Mutating a minibinder against a nitrite reductase small subunit

The target is the small subunit of an actinomycete assimilatory nitrite reductase (NAD(P)H), an enzyme that reduces nitrite to ammonium. The site considered here comprises a few strands and the neighbouring loops and short helices, a surface that mixes arginines with aromatic and aliphatic side chains.

Target sequence: MLQVGTGELSAVRRGRSTSERLGSAVRGWFQICRYDELLPGRPVAAWLDGKQVAVVRLVDGTVHAVDNKDPFCGANVLARGITGSRGEIDVLISPMYKHAFDLRSGRCLDDGSVRVSVYDVRVREGWVWIRAGERRSSRRVAERQCDG

The binder is a helical protein of 84 residues, and every mutation below is made in it.

Starting binder sequence: NKKLNKTIIRLLFEDFLEEVDEILKEGKNVKEKIKAKLKELKKDLSFMKKESEKMLKALEKEVEKYEGKSDVSKKLEKAYEKAQ

All structures and outcomes here are model predictions, and none has been checked by experiment. Each round is compared with the working design, the best one up to that point. That is initially the starting binder, which the model cannot place reliably on the target.

Round 1. E19G + D44F leaves the ranking essentially unchanged. The binder loses an acid from each of its first two helices, gaining a flexible glycine and an aromatic ring. Neither version docks convincingly, so contacts offer no explanation, and the starting binder stays as the working design.

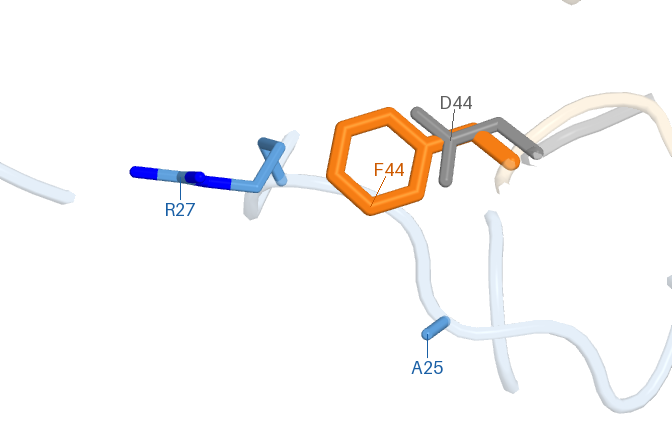
D44F near target Ala25 and Arg27, with the old side chain in gray, the new one in orange and target residues in blue, as in all close-ups. In every panel, a dashed line is a polar contact in that particular model; the description keeps to bonds found in a majority of the models.

Round 2. D15H + M48H ranks worse. Histidines replace an acid on helix 1 and a loop methionine. Giving up negative charge may be costly against an arginine-rich surface, but without a dependable pose neither mutation can be blamed. Both are dropped.

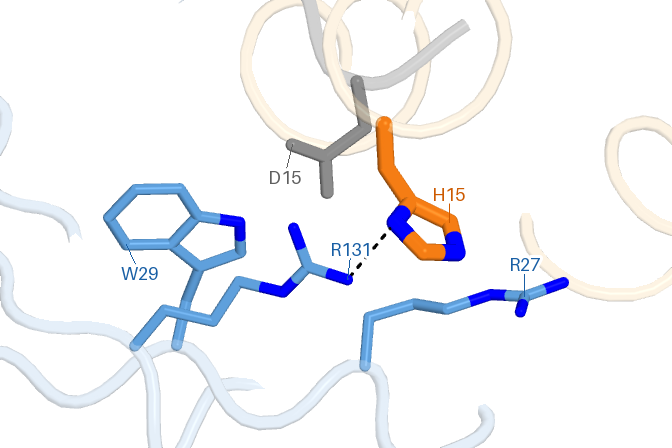
D15H with target Arg27, Trp29 and Arg131.

Round 3. L11Q is predicted to weaken binding and is discarded. It exchanges a hydrophobic side chain on helix 1 for a polar amide. The binder's placement remains uncertain, so any need for a nonpolar residue here is only an inference.

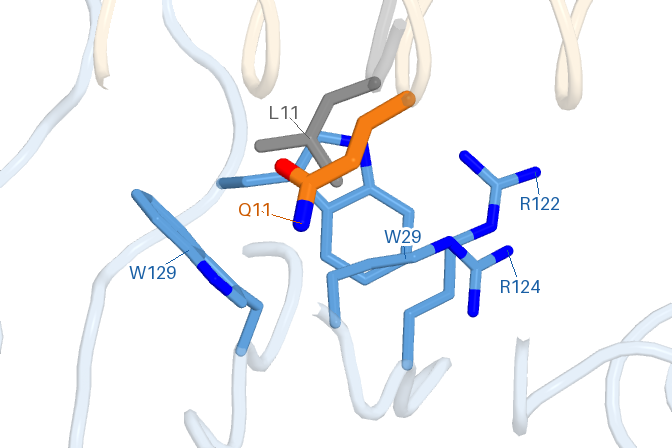
L11Q among target Trp29, Arg122, Arg124 and Trp129.

Round 4. L11V also scores below the working design. Valine is nonpolar, so hydrophobicity alone seems insufficient. It is shorter than leucine and less comfortable in a helix, and either could matter, though no reliable pose settles the question. Leu11 stays.

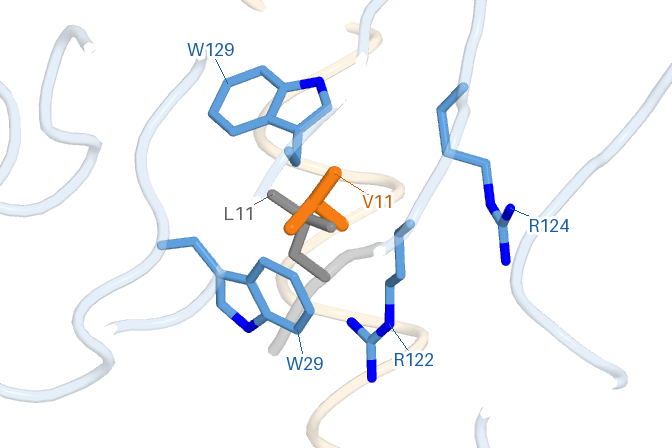
L11V beside target Trp29, Arg122, Arg124 and Trp129.

Round 5. With L11F + E77W, the modelled interaction gets weaker. Aromatic rings replace the same leucine and an acid on helix 4, and the docking is still unresolved. The effects cannot be separated, but polar, smaller and larger replacements have now all failed to improve on Leu11. The pair is set aside.

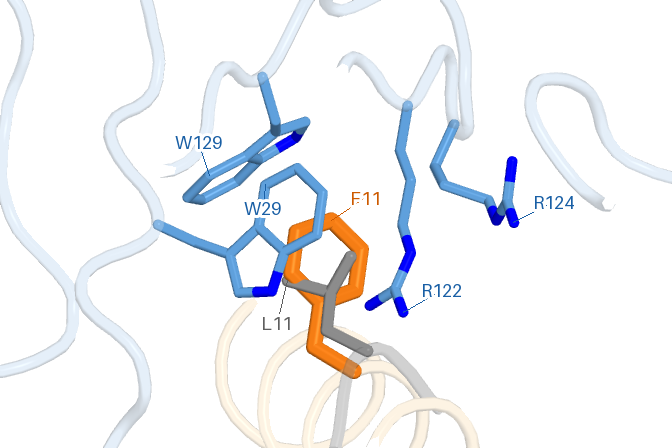
L11F with target Trp29, Arg122, Arg124 and Trp129.

Round 6. L4Y is predicted to strengthen binding. The binder now takes up a well-defined position, with Tyr4, near the start of helix 1, resting against target Gln31 and Trp129. A broad ring with a polar tip plausibly suits this pairing of an amide and an indole better than leucine does. This single mutation earns the credit and enters the working design.

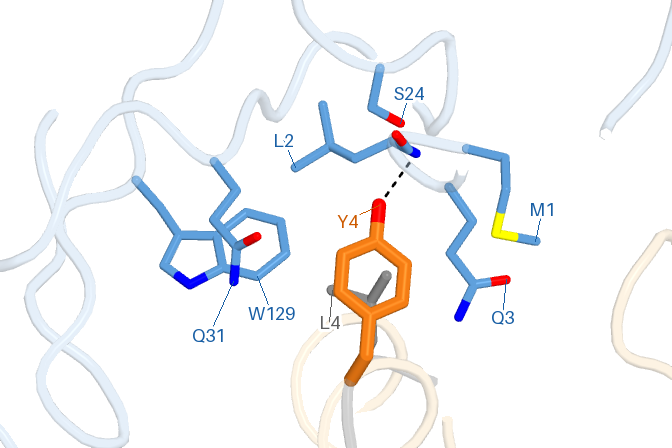
L4Y with target Met1, Leu2, Gln3, Ser24, Gln31 and Trp129, the old binder laid onto the new pose.

Round 7. T7Q + L12V ranks better and is carried forward. Binder Thr7 lay against target Arg124 and Trp129; the longer Gln7 meets Glu125 and Trp129 and hydrogen-bonds to the latter. Val12 keeps the leucine's contacts with target Val26 and Arg27. The pose also shifts, bringing binder Asp15 against target Arg27 and breaking the salt bridge from binder Glu18 to target Arg139. The hydrogen bond is an attractive explanation, but neither mutation is tried alone.

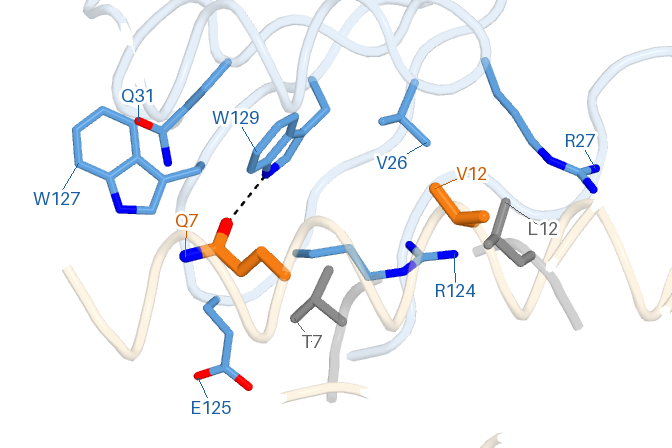
T7Q + L12V with target Val26, Arg27, Gln31, Arg124, Glu125, Trp127 and Trp129.

Round 8. E14Q + D15W scores far below the working design. Beforehand, binder Glu14 forms a salt bridge with target Arg124, while Asp15 lies against Arg27, hydrogen-bonds to Trp29 and pairs with Arg131. Afterwards the model can no longer place the binder. Neutralizing both acids probably undoes this network, and tryptophan's bulk may add to the damage. Both acids are retained.

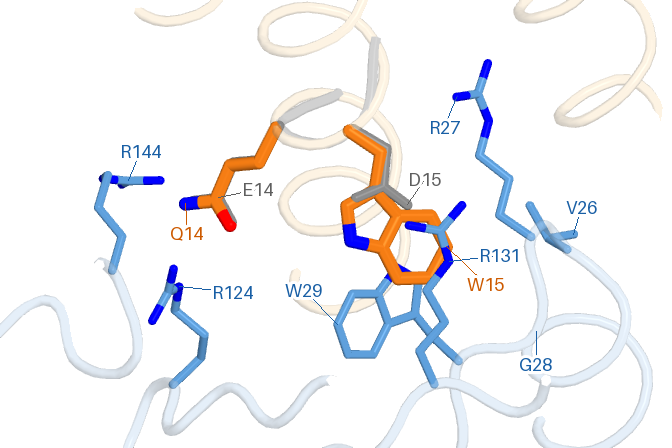
E14Q + D15W laid onto the earlier design's pose, with target residues including Arg27, Trp29, Arg124 and Arg131.

Round 9. E14M + L41F is expected to reduce affinity sharply and is rejected. Methionine has roughly the reach of binder Glu14 but no charge to offer target Arg124. Leu41, on helix 2, only grazed target Arg27. The defined pose disappears, and the lost salt bridge is the likelier cause, although phenylalanine could also disturb the binder's fold.

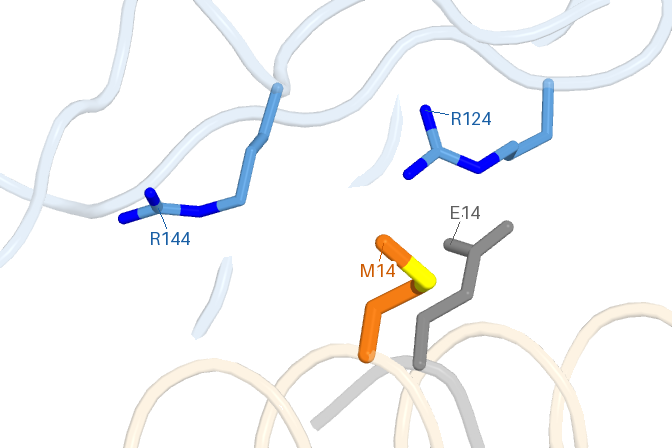
E14M with target Arg124 and Arg144.

Round 10. Y4E + R10K ranks much worse. Binder Glu4 gives up the tyrosine's contacts with target Gln31 and Trp129 and merely brushes Arg16. Lys10, like the arginine it replaces, lies against target Arg124 and forms a salt bridge with Asp147. With so little changing there, suspicion falls on the missing ring. Neither mutation is kept.

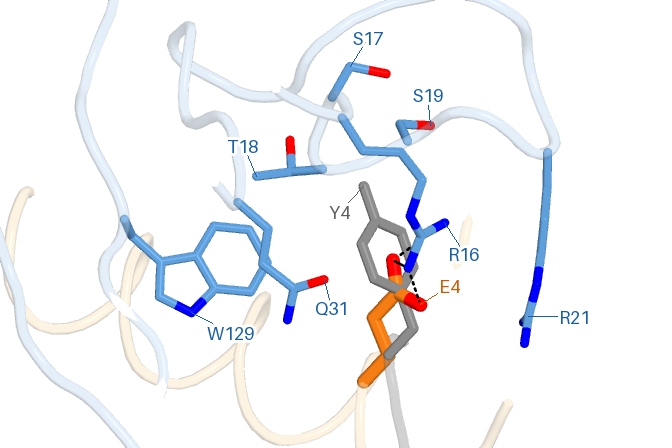
Y4E with target residues including Arg16, Thr18, Gln31 and Trp129.

Round 11. Under F16L + E18Q, the modelled interaction weakens. Binder position 16 only skims target Arg27 with either side chain. Glu18 had marginal contact with target Arg122, and Gln18 adds equally faint contacts with Arg140 and Glu143. These changes do not explain the result; lost negative charge or poorer packing inside the binder might. The working design stands.

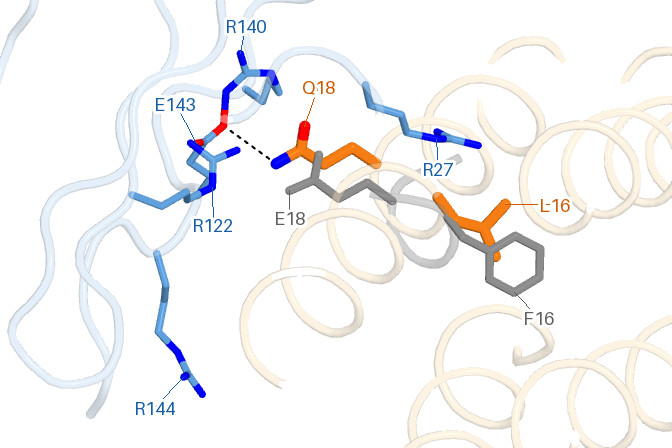
F16L + E18Q with target Arg27, Arg122, Arg140, Glu143 and Arg144.

Round 12. R10E + Y66F scores about level with the working design and is not adopted. Binder Arg10 pairs with target Asp147 but sits close to the like-charged Arg124. Glu10 bridges to Arg124 and lets go of Asp147, so gain and loss may cancel. Position 66, in a binder loop, has no persistent target contact either way.

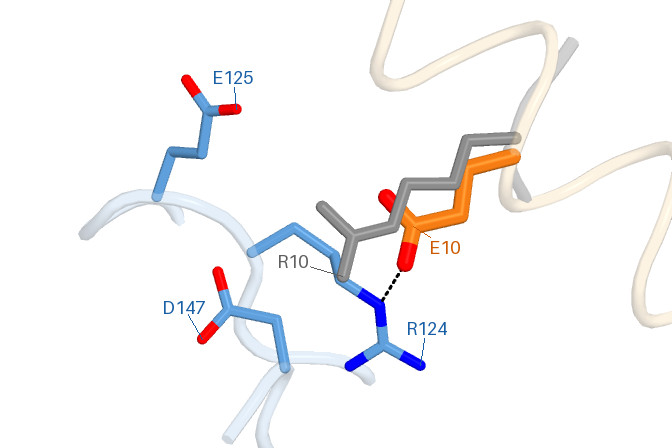
R10E with target Arg124, Glu125 and Asp147.

Round 13. Y4E + E19K is predicted to weaken binding greatly, and the pair is abandoned. The binder again loses the ring that covers target Gln31 and Trp129, and a positive lysine replaces Glu19, which formed a salt bridge with target Arg27. No trustworthy pose remains. Either change could be responsible, although Y4E has now appeared in two steep declines.

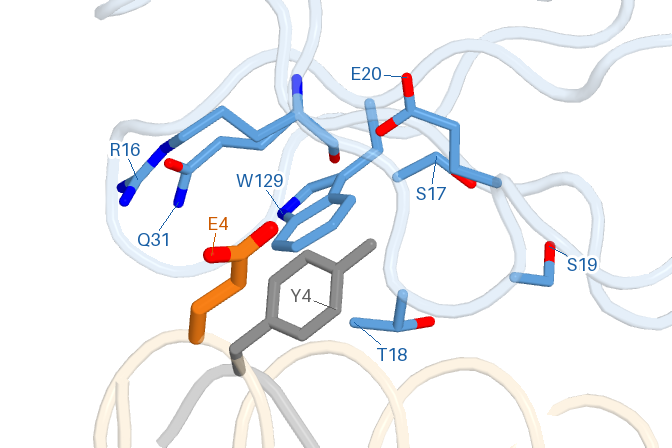
Y4E with target residues including Arg16, Glu20, Gln31 and Trp129.

Round 14. I8L + E18D is expected to enhance affinity and joins the working design. Binder Ile8 touched target Trp129, whereas Leu8 also reaches Thr18 and Val26. Asp18 keeps its charge and its faint contact with target Arg122. Elsewhere, binder Tyr4 gains a hydrogen bond to the backbone of target Thr18, and binder Phe47 settles against that threonine. Leucine branches farther from the backbone and may fit this patch better, though its contribution is not isolated.

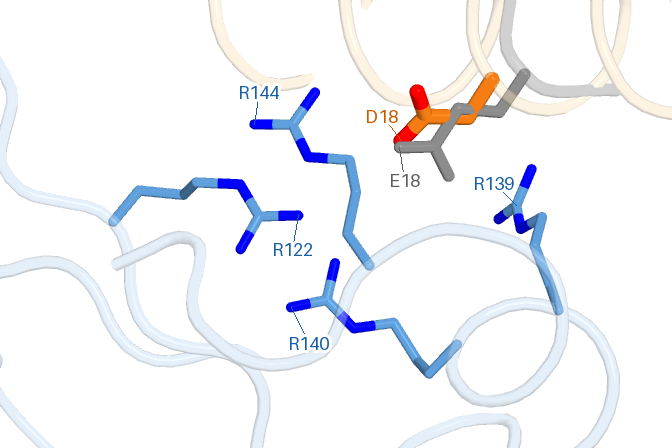
E18D with target Arg122, Arg139, Arg140 and Arg144.

Round 15. E14Q + E22H ranks far below the working design and is dropped. Binder Gln14 trades the salt bridge with target Arg124 for a hydrogen bond to Arg144. Glu22 was just within reach of target Arg139, while His22 contacts and hydrogen-bonds to Ser138. Binder Arg10 picks up contact with target Asp147, but Tyr4 loses its backbone hydrogen bond. Every variant neutralizing Glu14 has fared very poorly, suggesting that its charge matters, although each carried a second mutation.

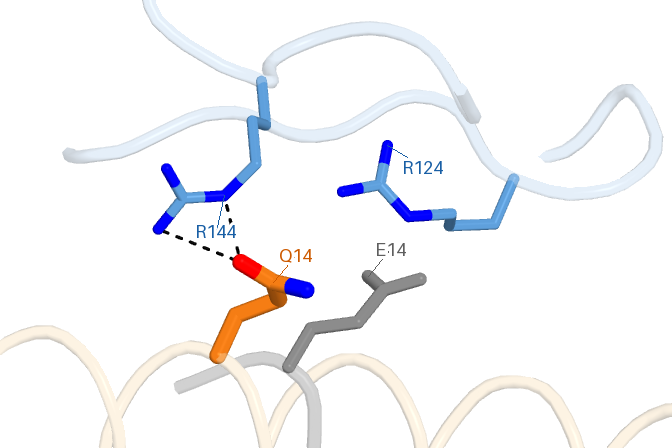
E14Q with target Arg124 and Arg144.

Round 16. With K6R + R10E, the modelled interaction gets stronger, and both mutations are kept. Binder Lys6 had no lasting partner, but Arg6 forms a salt bridge with target Glu125. Glu10 turns the like-charge encounter with target Arg124 into a salt bridge. Binder Leu11 gains contact with Arg124, while Asp15 loses its packing against target Trp29. R10E brought no gain alongside Y66F, so Arg6 may make the difference. However, the background has also changed: here Arg10 has no salt bridge with target Asp147 to give up.

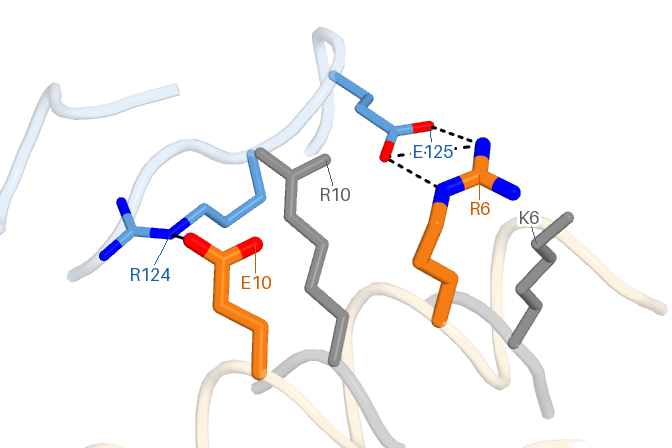
K6R + R10E with target Arg124 and Glu125.

The best design overall carries L4Y + K6R + T7Q + I8L + R10E + L12V + E18D. It ranks far above the start and has a confidently predicted interface.

Final binder sequence: NKKYNRQLIELVFEDFLDEVDEILKEGKNVKEKIKAKLKELKKDLSFMKKESEKMLKALEKEVEKYEGKSDVSKKLEKAYEKAQ

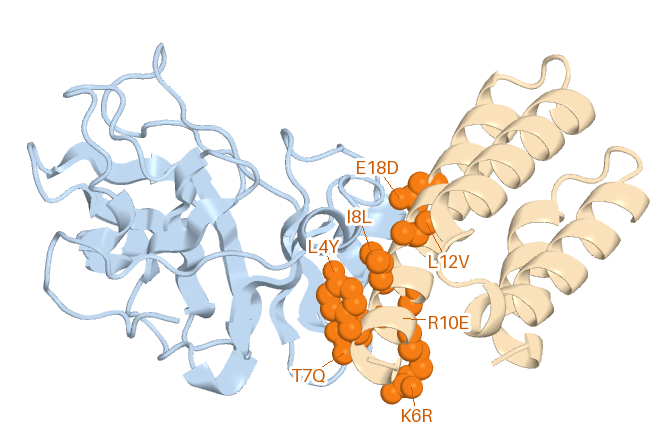
The whole final complex, with the target pale blue, the binder pale orange and side chains that differ from the start as orange spheres.

The predictions favor a binder whose first helix covers the target's tryptophans and offers acids to the surrounding arginines. Position 4 suits an aromatic ring, with tyrosine lying against target Arg16, Gln31 and Trp129 and hydrogen-bonding to the Thr18 backbone. Position 7 suits an amide that bonds to target Gln31 and Trp129. Medium-sized aliphatic residues fill the middle: Leu8 on target Val26 and Trp129, Leu11 among Trp29, Arg122, Arg124 and Trp129, and Val12 on Val26 and Arg27. Binder Phe47 extends this patch to target Thr18, Leu22 and Val26.

Around that core, the models favor negative charge. Binder Glu10 and Glu14 pair with target Arg124, Asp15 with Arg131, Asp18 with Arg144, Glu19 and Asp44 with Arg27, and Asp21 and Glu77 with Arg140. The exception is position 6, where arginine meets target Glu125. Most of these assignments rest on paired mutations or on the final structure alone. Within those limits, the predictions argue against putting an acid at position 4, replacing Leu11, removing the charge at 14 or 15, or placing a positive residue at 19.